# A nanobody at the surface of the reductase MsmD

An arginine projects from a helix of MsmD, one turn from an isoleucine, setting a positive charge beside a nonpolar surface. MsmD, the putative methanesulfonate monooxygenase ferredoxin reductase subunit of *Methylosulfonomonas methylovora*, was the target for variants of a 123-residue nanobody. All structures and outcomes here were computed, and none was measured.

Target sequence: MTSLARADDLAAAPLARENCAVSVETKSGVFGFDCAPGETLLYAGLRHGLTLPHECATGTCGTCRARVMTGEVDVAWEEAPGAARFKRDKGDVLLCQTRAVGDCVLRVPAEVAAKPARHQIPAYRTGLMENIRRLTGDVISFEVALSAPMDFDAGQFVVVEAPGLEGARAYSMVNFTRSADRIELVVKRKPSGGFGDWLFGATAEGAKVKVFGPLGRATFHADEHKNLLMIAGGSGIAGMMSILASAAEADHFRTRKGYLFFGVRTLADGFYLQEFAQRVVEAQGNLEVTLALSHEDPAGADHPDHPGVKLASGMVHEVAGRAMAGRYDDLIAYVAGPPPMVDGALRTLITQGGLSPSAIRYDKFG

Starting nanobody: QVQLQESGGGLVQAGGSLRLSCTTSGFRFSTYAFSWFRQAPGEEREFVGAISYSGGSTDYRDSVKGRFTISRDNAKNTFYLQMNSLKTEDTAVYYCAASYYDYQMLSNQYEDWGQGTQVTVSS

This is the structural model for those sequences.
């Protein structure tokens, strides 16, 4: 890699030099916003308070689908997994991977509101990387000290862009607090993963990052007064930690039941177990936490070092299905993790649990 | 223009059978998966069952498994719901829906719907 492939060369498609006026035709009306040079259409619309459809916001899921009706756009990642089934000759794009070249009109086949009540409006912030810690051999937690306080709902995520690394990465907040000055995030290391490798580097502590958020619609609200089912795999557990913190602040489990299923390969791969055990004690019998082991048969039903945490053998969506039979009354389900795990959990929730779309909130991370 | 039309609904006594049909046009039938949903008054549409574009995979709501069978006939651009051993709780408007390639499990993931056909099961 030489200086011939600079960051501005990665944006060599003709991008706008000034803000572009964007009009979005939706099922609930027409909305307008300005899109800054180099900004994705999704983030521009979201920061103007529009509830544009999204789940991953990074190109994987396809939920931010729109059609370009007029005007020219630049698609940054044409091979994005979320675009695999798009009719590109008809102008289908992912809003999260698309930038304006000039003024444009889009069609979004969804209901969209402008600045509805209880909506956390995303914003750009900078942050400082702090407290980088290994939780397991391949799982790292870190904090970001934000340039300005952020309000977010439990279950939301941010996108983070590290210096010198191409692309933003989505991470769910682990913590929950009002007007947060800092956020806690967790990353599972991937082979050849640029962000994970950067976190191990000597320059990550104290580094400045760009942050956009809060994002996501899979949110917990204690005033809905529902029993909770949480099913997570991999780093999808991060949002469940935030939900548990918010539920504890609201004393939610005094009158409501909670069920958390966390899928890992083996007992040694589990993390946050002490935090889970503490939440179980605080909930006084109304929260059940199960670690599902896909590659190990546990010696007993209880974790040897964290007695409030149960153990089961199997894939997490199968473990949840067995445990939850007959227990779906008055419940909202939160599901987060790799696409195959989420799909398996959704199948169980719908075929066995009979849950409606309004009772299921999920995030697929690729 | 994508079109779906349900037929075959009606009144039937508990324990009886009905066969619903969904006739389609405006798209290449063989590349679509199909689903049946139902809606009782005051409730959201609920998943009943689905069949993949190839016909090799099916899913059913547990409460209808073993009683209902989904099938497709690519030659007729039609797919079916065979309902046996009907119960009063099966009373609903039944809708067919189409999804490109793979079926989806949630009603809000579908854009193309039929008009619905009433199924009423009397005791």
């Amino acid at each position: 890699m030489t200086s011939l492939a600079r960051a501005d060369d990665l944006a060599a498609a003709p991008l706008a030099r000034e803000n572009c006026a964007v009009s979005v035709e939706t099922k609930s009306g027409v909305f307008g916003f300005d899109c800054a040079p180099g900004e994705t259409l999704l983030y521009a619309g979201l920061r103007h308070g529009l509830t544009l459809p999204h789940e991953c916001a990074t190109g994987t899921c396809g939920t931010c689908r729109a059609r370009v009706m007029t005007g020219e756009v630049d698609v940054a990642w044409e091979e994005a997994p979320g675009a695999a089934r798009f009719k590109r000759d008809k102008g289908d794009v992912l809003l999260c991977q698309t930038r304006a070249v000039g003024d444009c009109v889009l069609r979004v086949p969804a209901e969209v509101a402008a600045k509805p009540a209880r909506h956390q409006i995303p914003a750009y912030r900078t942050g400082l990387m702090e407290n980088i810690r290994r939780l397991t051999g391949d799982v790292i937690s870190f904090e970001v000290a934000l340039s300005a306080p952020m309000d977010f709902d439990a279950g939301q995520f941010v996108v983070v862009e590290a210096p010198g690394l191409e692309g933003a990465r989505a991470y769910s907040m682990v913590n929950f607090t009002r007007s947060a000055d800092r956020i806690e995030l967790v990353v599972k290391r991937k082979p050849s993963g640029g962000f994970g490798d950067w976190l191990f580097g000597a320059t990550a502590e104290g580094a400045k990052v760009k942050v956009f958020g809060p994002l996501g619609r899979a949110t917990f609200h204690a005033d809905e007064h529902k029993n909770l089912l949480m099913i997570a795999g991999g780093s999808g557990i991060a949002g469940m930690m935030s939900i548990l913190a918010s539920a504890a602040e609201a004393d939610h489990f005094r009158t409501r039941k909670g069920y958390l299923f966390f899928g890992v390969r083996t007992l040694a791969d589990g993390f946050y177990l002490q935090e889970f055990a503490q939440r179980v004690v605080e909930a006084q019998g109304n929260l059940e936490v199960t670690l599902a082991l896909s590659h190990e048969d546990p010696a007993g039903a209880d974790h040897p070092d964290h007695p409030g945490v149960k153990l089961a053998s199997g894939m997490v969506h199968e473990v949840a299905g067995r445990a939850m039979a007959g227990r779906y009354d008055d419940l909202i389900a939160y599901v987060a993790g790799p696409p195959p795990m989420v799909d398996g959990a959704l199948r169980t929730l719908i075929t066995q649990g009979g849950l409606s779309p309004s009772a299921i909130r999920y995030d697929k991370f690729g | 223009q994508v079109q779906l039309q349900e037929s075959g609904g009606g009144l039937v006594q508990a324990g009886g059978s009905l066969r619903l049909s969904c006739t389609t046009s405006g798209f290449r039938f063989s590349t679509y998966a199909f689903s049946w949903f139902r809606q009782a008054p005051g409730e959201e549409r609920e998943f009943v069952g689905a069949i993949s574009y190839s016909g090799g995979s099916t899913d059913y709501r547990d409460s209808v498994k073993g009683r209902f069978t989904i099938s497709r006939d690519n030659a007729k651009n039609t797919f079916y719901l065979q309902m046996n051993s009907l119960k009063t709780e099966d009373t609903a408007v039944y809708y067919c829906a189409a999804s490109y390639y793979d079926y989806q499990m949630l009603s809000n993931q579908y854009e193309d719907w039929g008009q619905g056909t009433q199924v009423t099961v009397s005791s």

Numbering runs sequentially along each chain shown, not by an antibody scheme. In the starting model, that arginine and isoleucine, R347 and I350, met the nanobody's framework, CDR2 and CDR3. CDR3 also reached target residues R65, R85, P357 and Y362. Each mutant was compared with the baseline, the best design up to that point.

## 1. Y32D, L106W and S107Q

Binder L106 rested against target I350 and P357, while Y32 and S107 only grazed target K87 and P357, respectively. With these three substitutions, the predicted association deteriorated sharply, and the baseline stood. No reliable binding pose emerged. Tryptophan may have been too bulky for the leucine's place, but its effect could not be separated from the others.

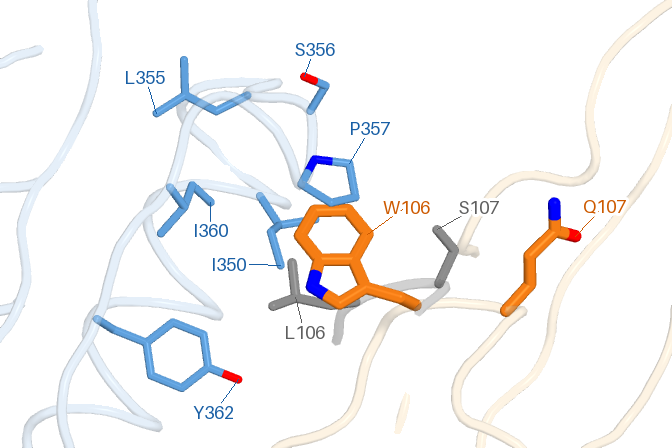
L106W and S107Q near target I350, P357, I360 and Y362, with old side chains gray, new ones orange and target residues blue. Only one of the repeated predictions is pictured each time, with dashes for its possible hydrogen bonds; some don't hold up in repeat predictions, and the text doesn't count them.

## 2. D59E, Y100N and M105I

Binder D59 formed a salt bridge with target R347, Y100 lay against target R85, and M105 touched target R347 and I350. The substitutions likely made the nanobody a looser binder in the prediction, and were dropped. The mutant could not be placed with confidence, so no new contacts were available to explain the loss.

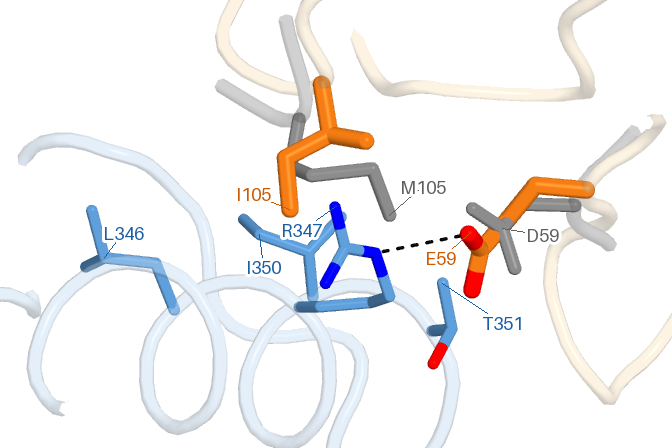
M105I and D59E beside target L346, R347, I350 and T351.

## 3. D102Y and S107L

In CDR3, D102 paired with target R85, and S107 brushed target P357. Versus the baseline, this mutant was predicted to be much the weaker binder, and it was set aside. Its pose was uncertain. Removing an arginine's acidic partner was a plausible cause, although the larger side chain at 107 may also have mattered.

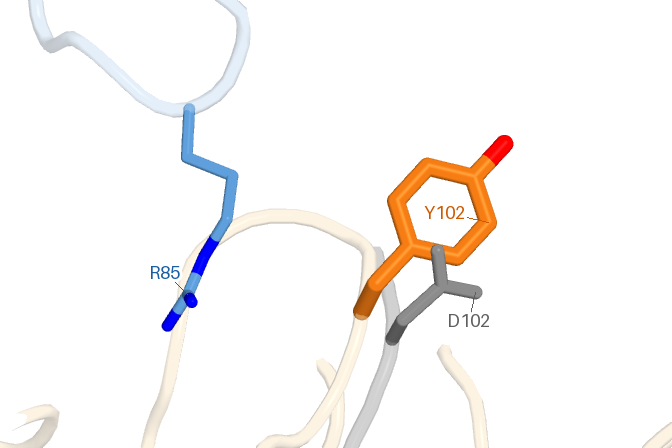
D102Y with target R85.

## 4. T31E, Y32H and S107P

In CDR1, T31 had no lasting contact and Y32 skimmed target K87, while S107 in CDR3 just reached target P357. With these substitutions, the modelled association improved greatly, and all three entered the baseline.

Binder P107 now packed against target P357, whereas E31 and H32 made no steady contact. Framework E44 also gained contact with target P357 and a hydrogen bond to the backbone of S358. Proline may have stiffened CDR3 while supplying a nonpolar ring, though this mutant did not isolate its contribution.

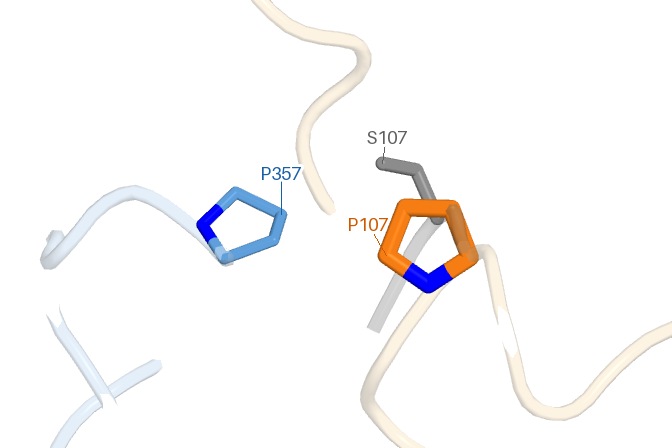
S107P next to target P357.

## 5. R28D and M105I

R28 in CDR1 had no regular partner, and binder M105 lay across target R347 and I350. This pair was predicted to make the nanobody a far looser binder, and neither substitution was kept.

The pose shifted. Binder D28 formed a salt bridge with target K90, and I105 touched target L346 and R347, but both position 105 and framework F47 lost target I350. Branching close to the backbone may have made isoleucine a poor fit, or the new ion pair may have drawn the nanobody out of position.

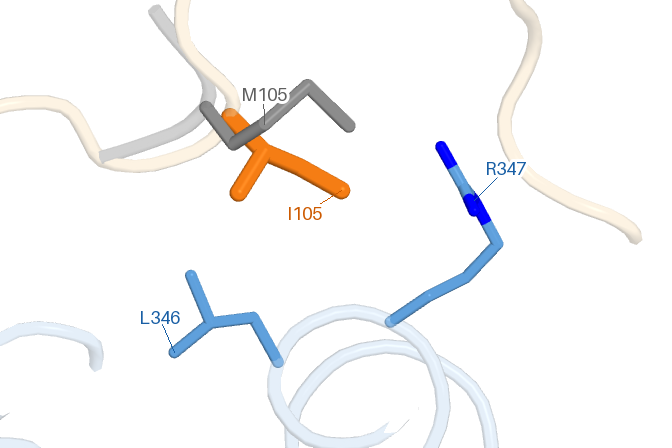
M105I near target L346 and R347, with the old binder laid onto the new pose.

## 6. R28M and P107S

Binder R28 made no steady contact, while P107 sat against target P357. Versus the baseline, this mutant was probably the weaker binder according to the model, and it was discarded.

M28 found no partner, and S107 scarcely reached target P357. Binder E44 lost the contacts it had gained in mutant 4, and L106 lost target Y362. This reversal supported a role for proline at 107, although position 28 had changed too.

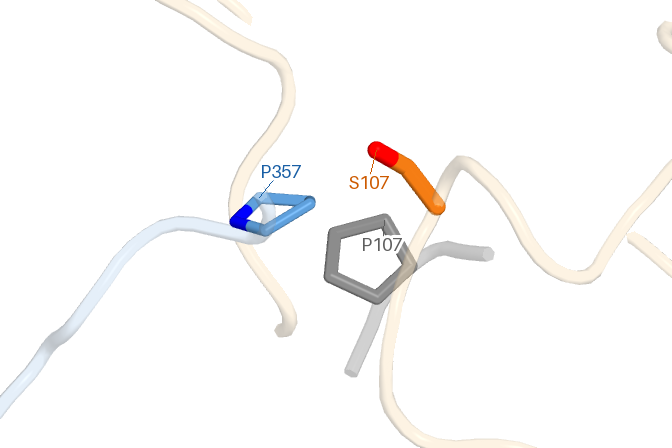
P107S beside target P357.

## 7. R28E and N108Q

Neither R28 in CDR1 nor N108 in CDR3 held a steady target contact in the baseline. With both replaced, the computed association improved, and both substitutions were carried forward.

Binder Q108 grazed target P357, Y101 regained contact with target R85, and E28 had no lasting partner. These small changes did not clearly explain the gain. Exchanging a positive charge for a negative one may have suited a site rich in arginine and lysine, though an acid at 28 had not saved mutant 5.

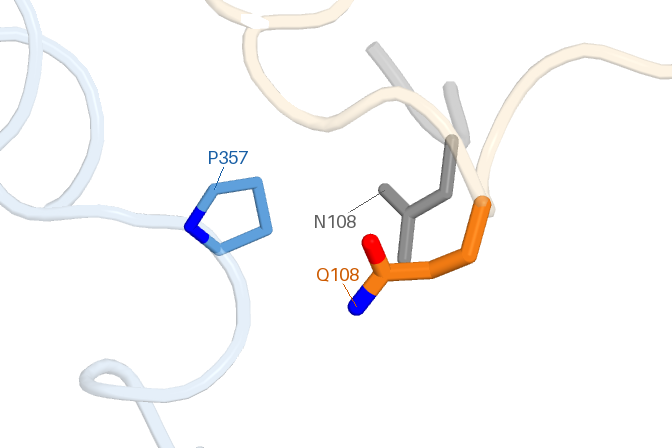
N108Q with target P357.

## 8. D59Y

D59 in CDR2 both packed against target R347 and paired with its charge. Tyrosine was predicted to make the nanobody a much looser binder, so aspartate stayed.

Y59 still lay against the arginine, but the salt bridge was gone, as was the backbone hydrogen bond between binder D62 and target T351. New contacts from binder E31 to target R85 and K87 did not compensate. This single substitution suggested that packing at 59 could not stand in for a well-placed negative charge.

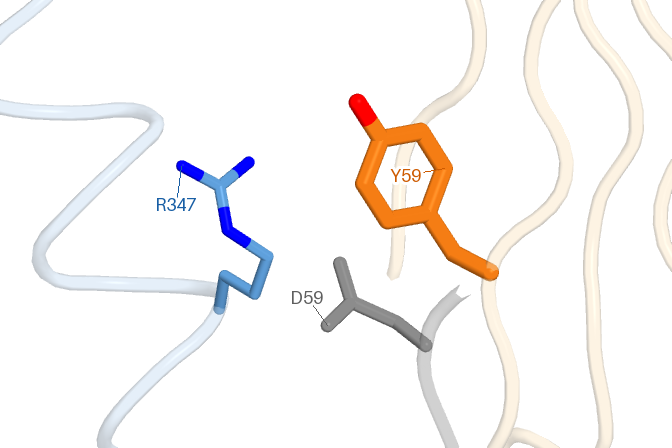
D59Y beside target R347.

## 9. M105W

M105 in CDR3 contacted R347 and I350 on the target helix. Versus the baseline, the tryptophan mutant was expected to be the stronger binder, and it became the new baseline.

W105 kept both contacts and extended to target D343, a turn further along the helix. The broad indole ring probably covered this surface more fully than methionine could, since it suits both aliphatic side chains and the flat end of an arginine.

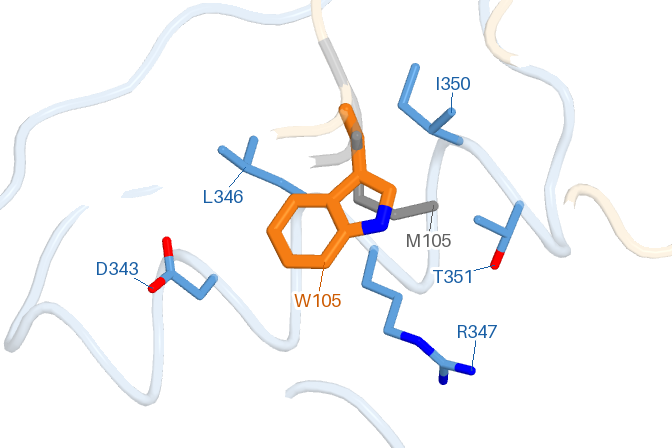
M105W among target D343, L346, R347, I350 and T351.

## 10. Y100E

In this baseline, Y100 in CDR3 leaned on target R65. With glutamate in its place, the predicted association seemed to hold, and the baseline kept its tyrosine.

E100 formed a salt bridge with target K87, but binder E31 lost its own bridge to that lysine, and binder D112 lost one to target K27. The new ion pair apparently redistributed the charge interactions with no net benefit.

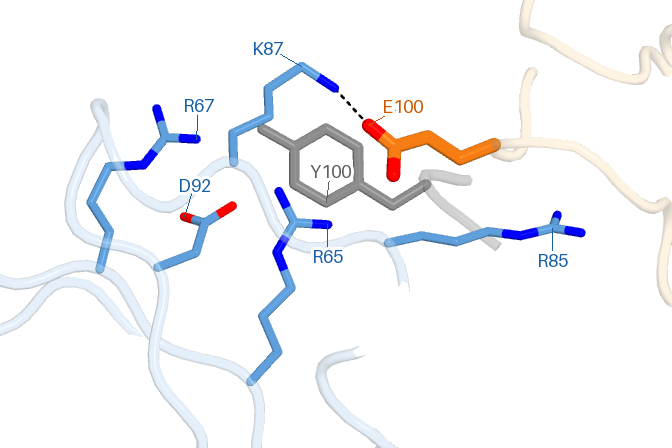
Y100E among target R65, R67, R85, K87 and D92.

## 11. D112W

D112, at the end of CDR3, formed a salt bridge with target K27. In the model, tryptophan likely made the nanobody a tighter binder, and it was adopted.

W112 packed against target K27 and P109, while binder Y101 gained contact with target G82. An exposed salt bridge competes with water and can be worth little, so covering the lysine's hydrocarbon stem and the proline ring may have more than repaid its loss.

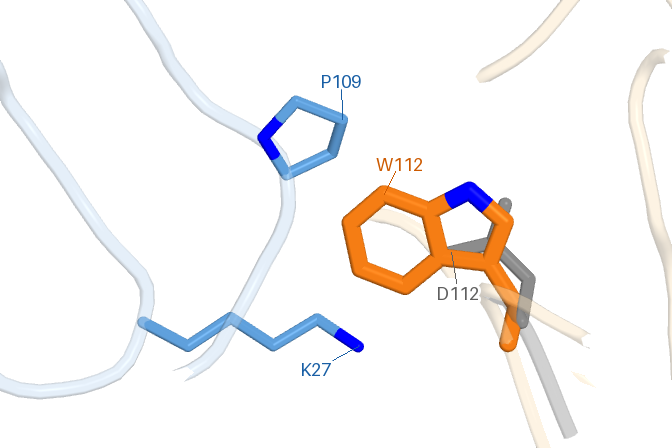
D112W with target K27 and P109.

## 12. D59W, Y100Q and Q109F

Binder D59 paired with target R347, and Q109 hydrogen-bonded to target Y362. Binder Y100 now lay against target R65, R85 and F86, with hydrogen bonds to R85. Versus the baseline, the triple mutant was computed to be by far the weaker binder, and it was rejected.

W59 hardly reached target R347, Q100 made only glancing contacts, and F109 touched target Y362 without the hydrogen bond. Losing the acid at 59 probably contributed, as in mutant 8, but the other substitutions could have added to the cost.

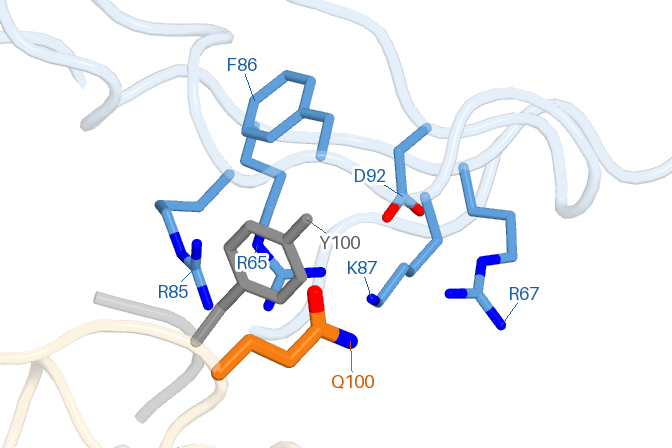
Y100Q near target R65, R67, R85, F86, K87 and D92.

## 13. W105H

Binder W105 spanned target D343, L346, R347 and I350. With histidine there, the predicted association deteriorated severely, and tryptophan was retained. No dependable pose remained. The smaller, more polar ring presumably could not cover the helix as tryptophan or even methionine had, which suggested that aromatic character alone was insufficient.

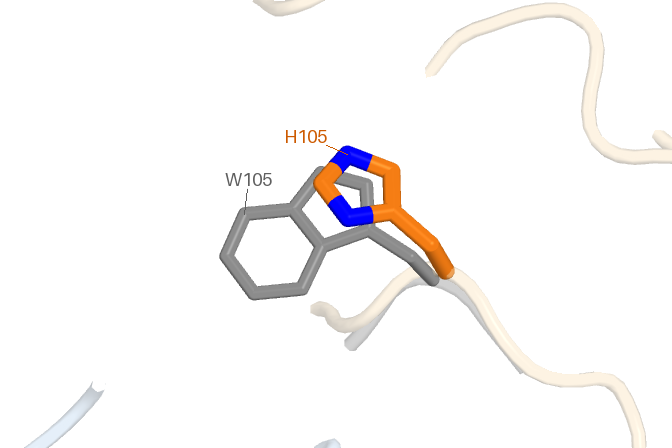
W105H with the old binder laid onto the new pose and no target residue close enough to draw.

## 14. E31D and L106W

The backbone of binder E31 hydrogen-bonded to target R85, and L106 nestled among target I350, P357, I360 and Y362. The two substitutions were predicted to make the nanobody a far looser binder, and the baseline was unchanged.

The model gave no trustworthy placement. Both mutants carrying L106W had fared this way, hinting at a recess too small for tryptophan, although that substitution was never tested alone.

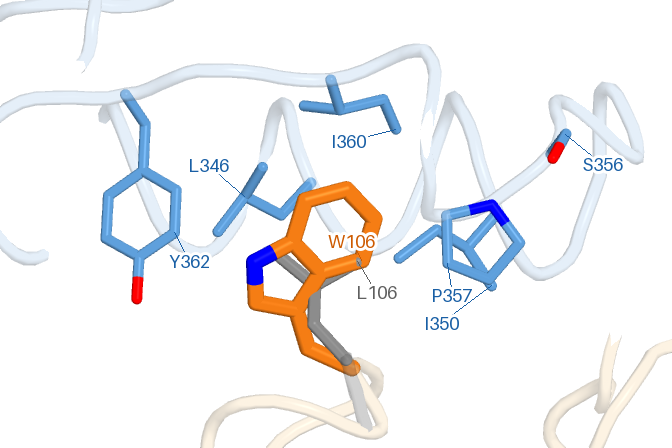
L106W among target L346, I350, P357, I360 and Y362.

## The best design and what the target favored

Mutant 11 was the best overall, with predicted binding far better than that of the starting nanobody. It carried R28E, T31E, Y32H, M105W, S107P, N108Q and D112W.

Final sequence: QVQLQESGGGLVQAGGSLRLSCTTSGFEFSEHAFSWFRQAPGEEREFVGAISYSGGSTDYRDSVKGRFTISRDNAKNTFYLQMNSLKTEDTAVYYCAASYYDYQWLPQQYEWWGQGTQVTVSS

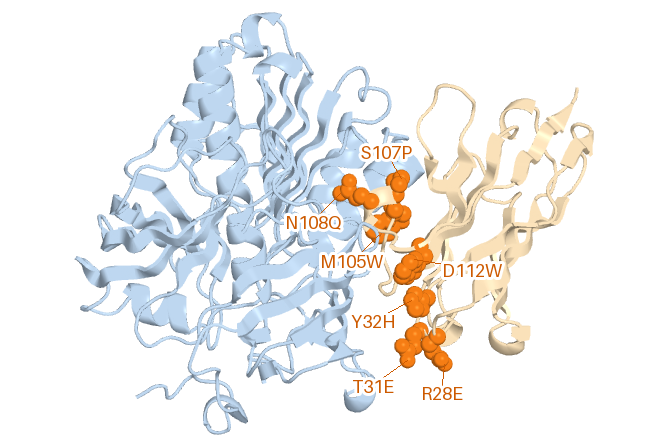
The whole final complex, with the target pale blue, the binder pale orange and side chains that differ from the start as orange spheres.

The predictions favored a binder that met target R347 with both charge and shape: aspartate at binder position 59 for the salt bridge, and tryptophan at 105 to cover the helix from D343 to I350. Around target P357 they favored compact nonpolar binder residues, leucine at 106 and proline at 107, though that evidence came from combined substitutions. Framework E44, F47 and D62 also contacted this side of the site but were never varied.

Toward the target's basic residues, the preferred binder kept acidic D102 and E111, yet a salt bridge was not always the better choice. Position 100 accepted tyrosine or glutamate about equally, and position 112 did better with tryptophan against target K27 and P109. The predictions argued most directly against an aromatic residue at 59 and histidine at 105. With less certainty, they also disfavored isoleucine at 105, tryptophan at 106 and removal of the acid at 102.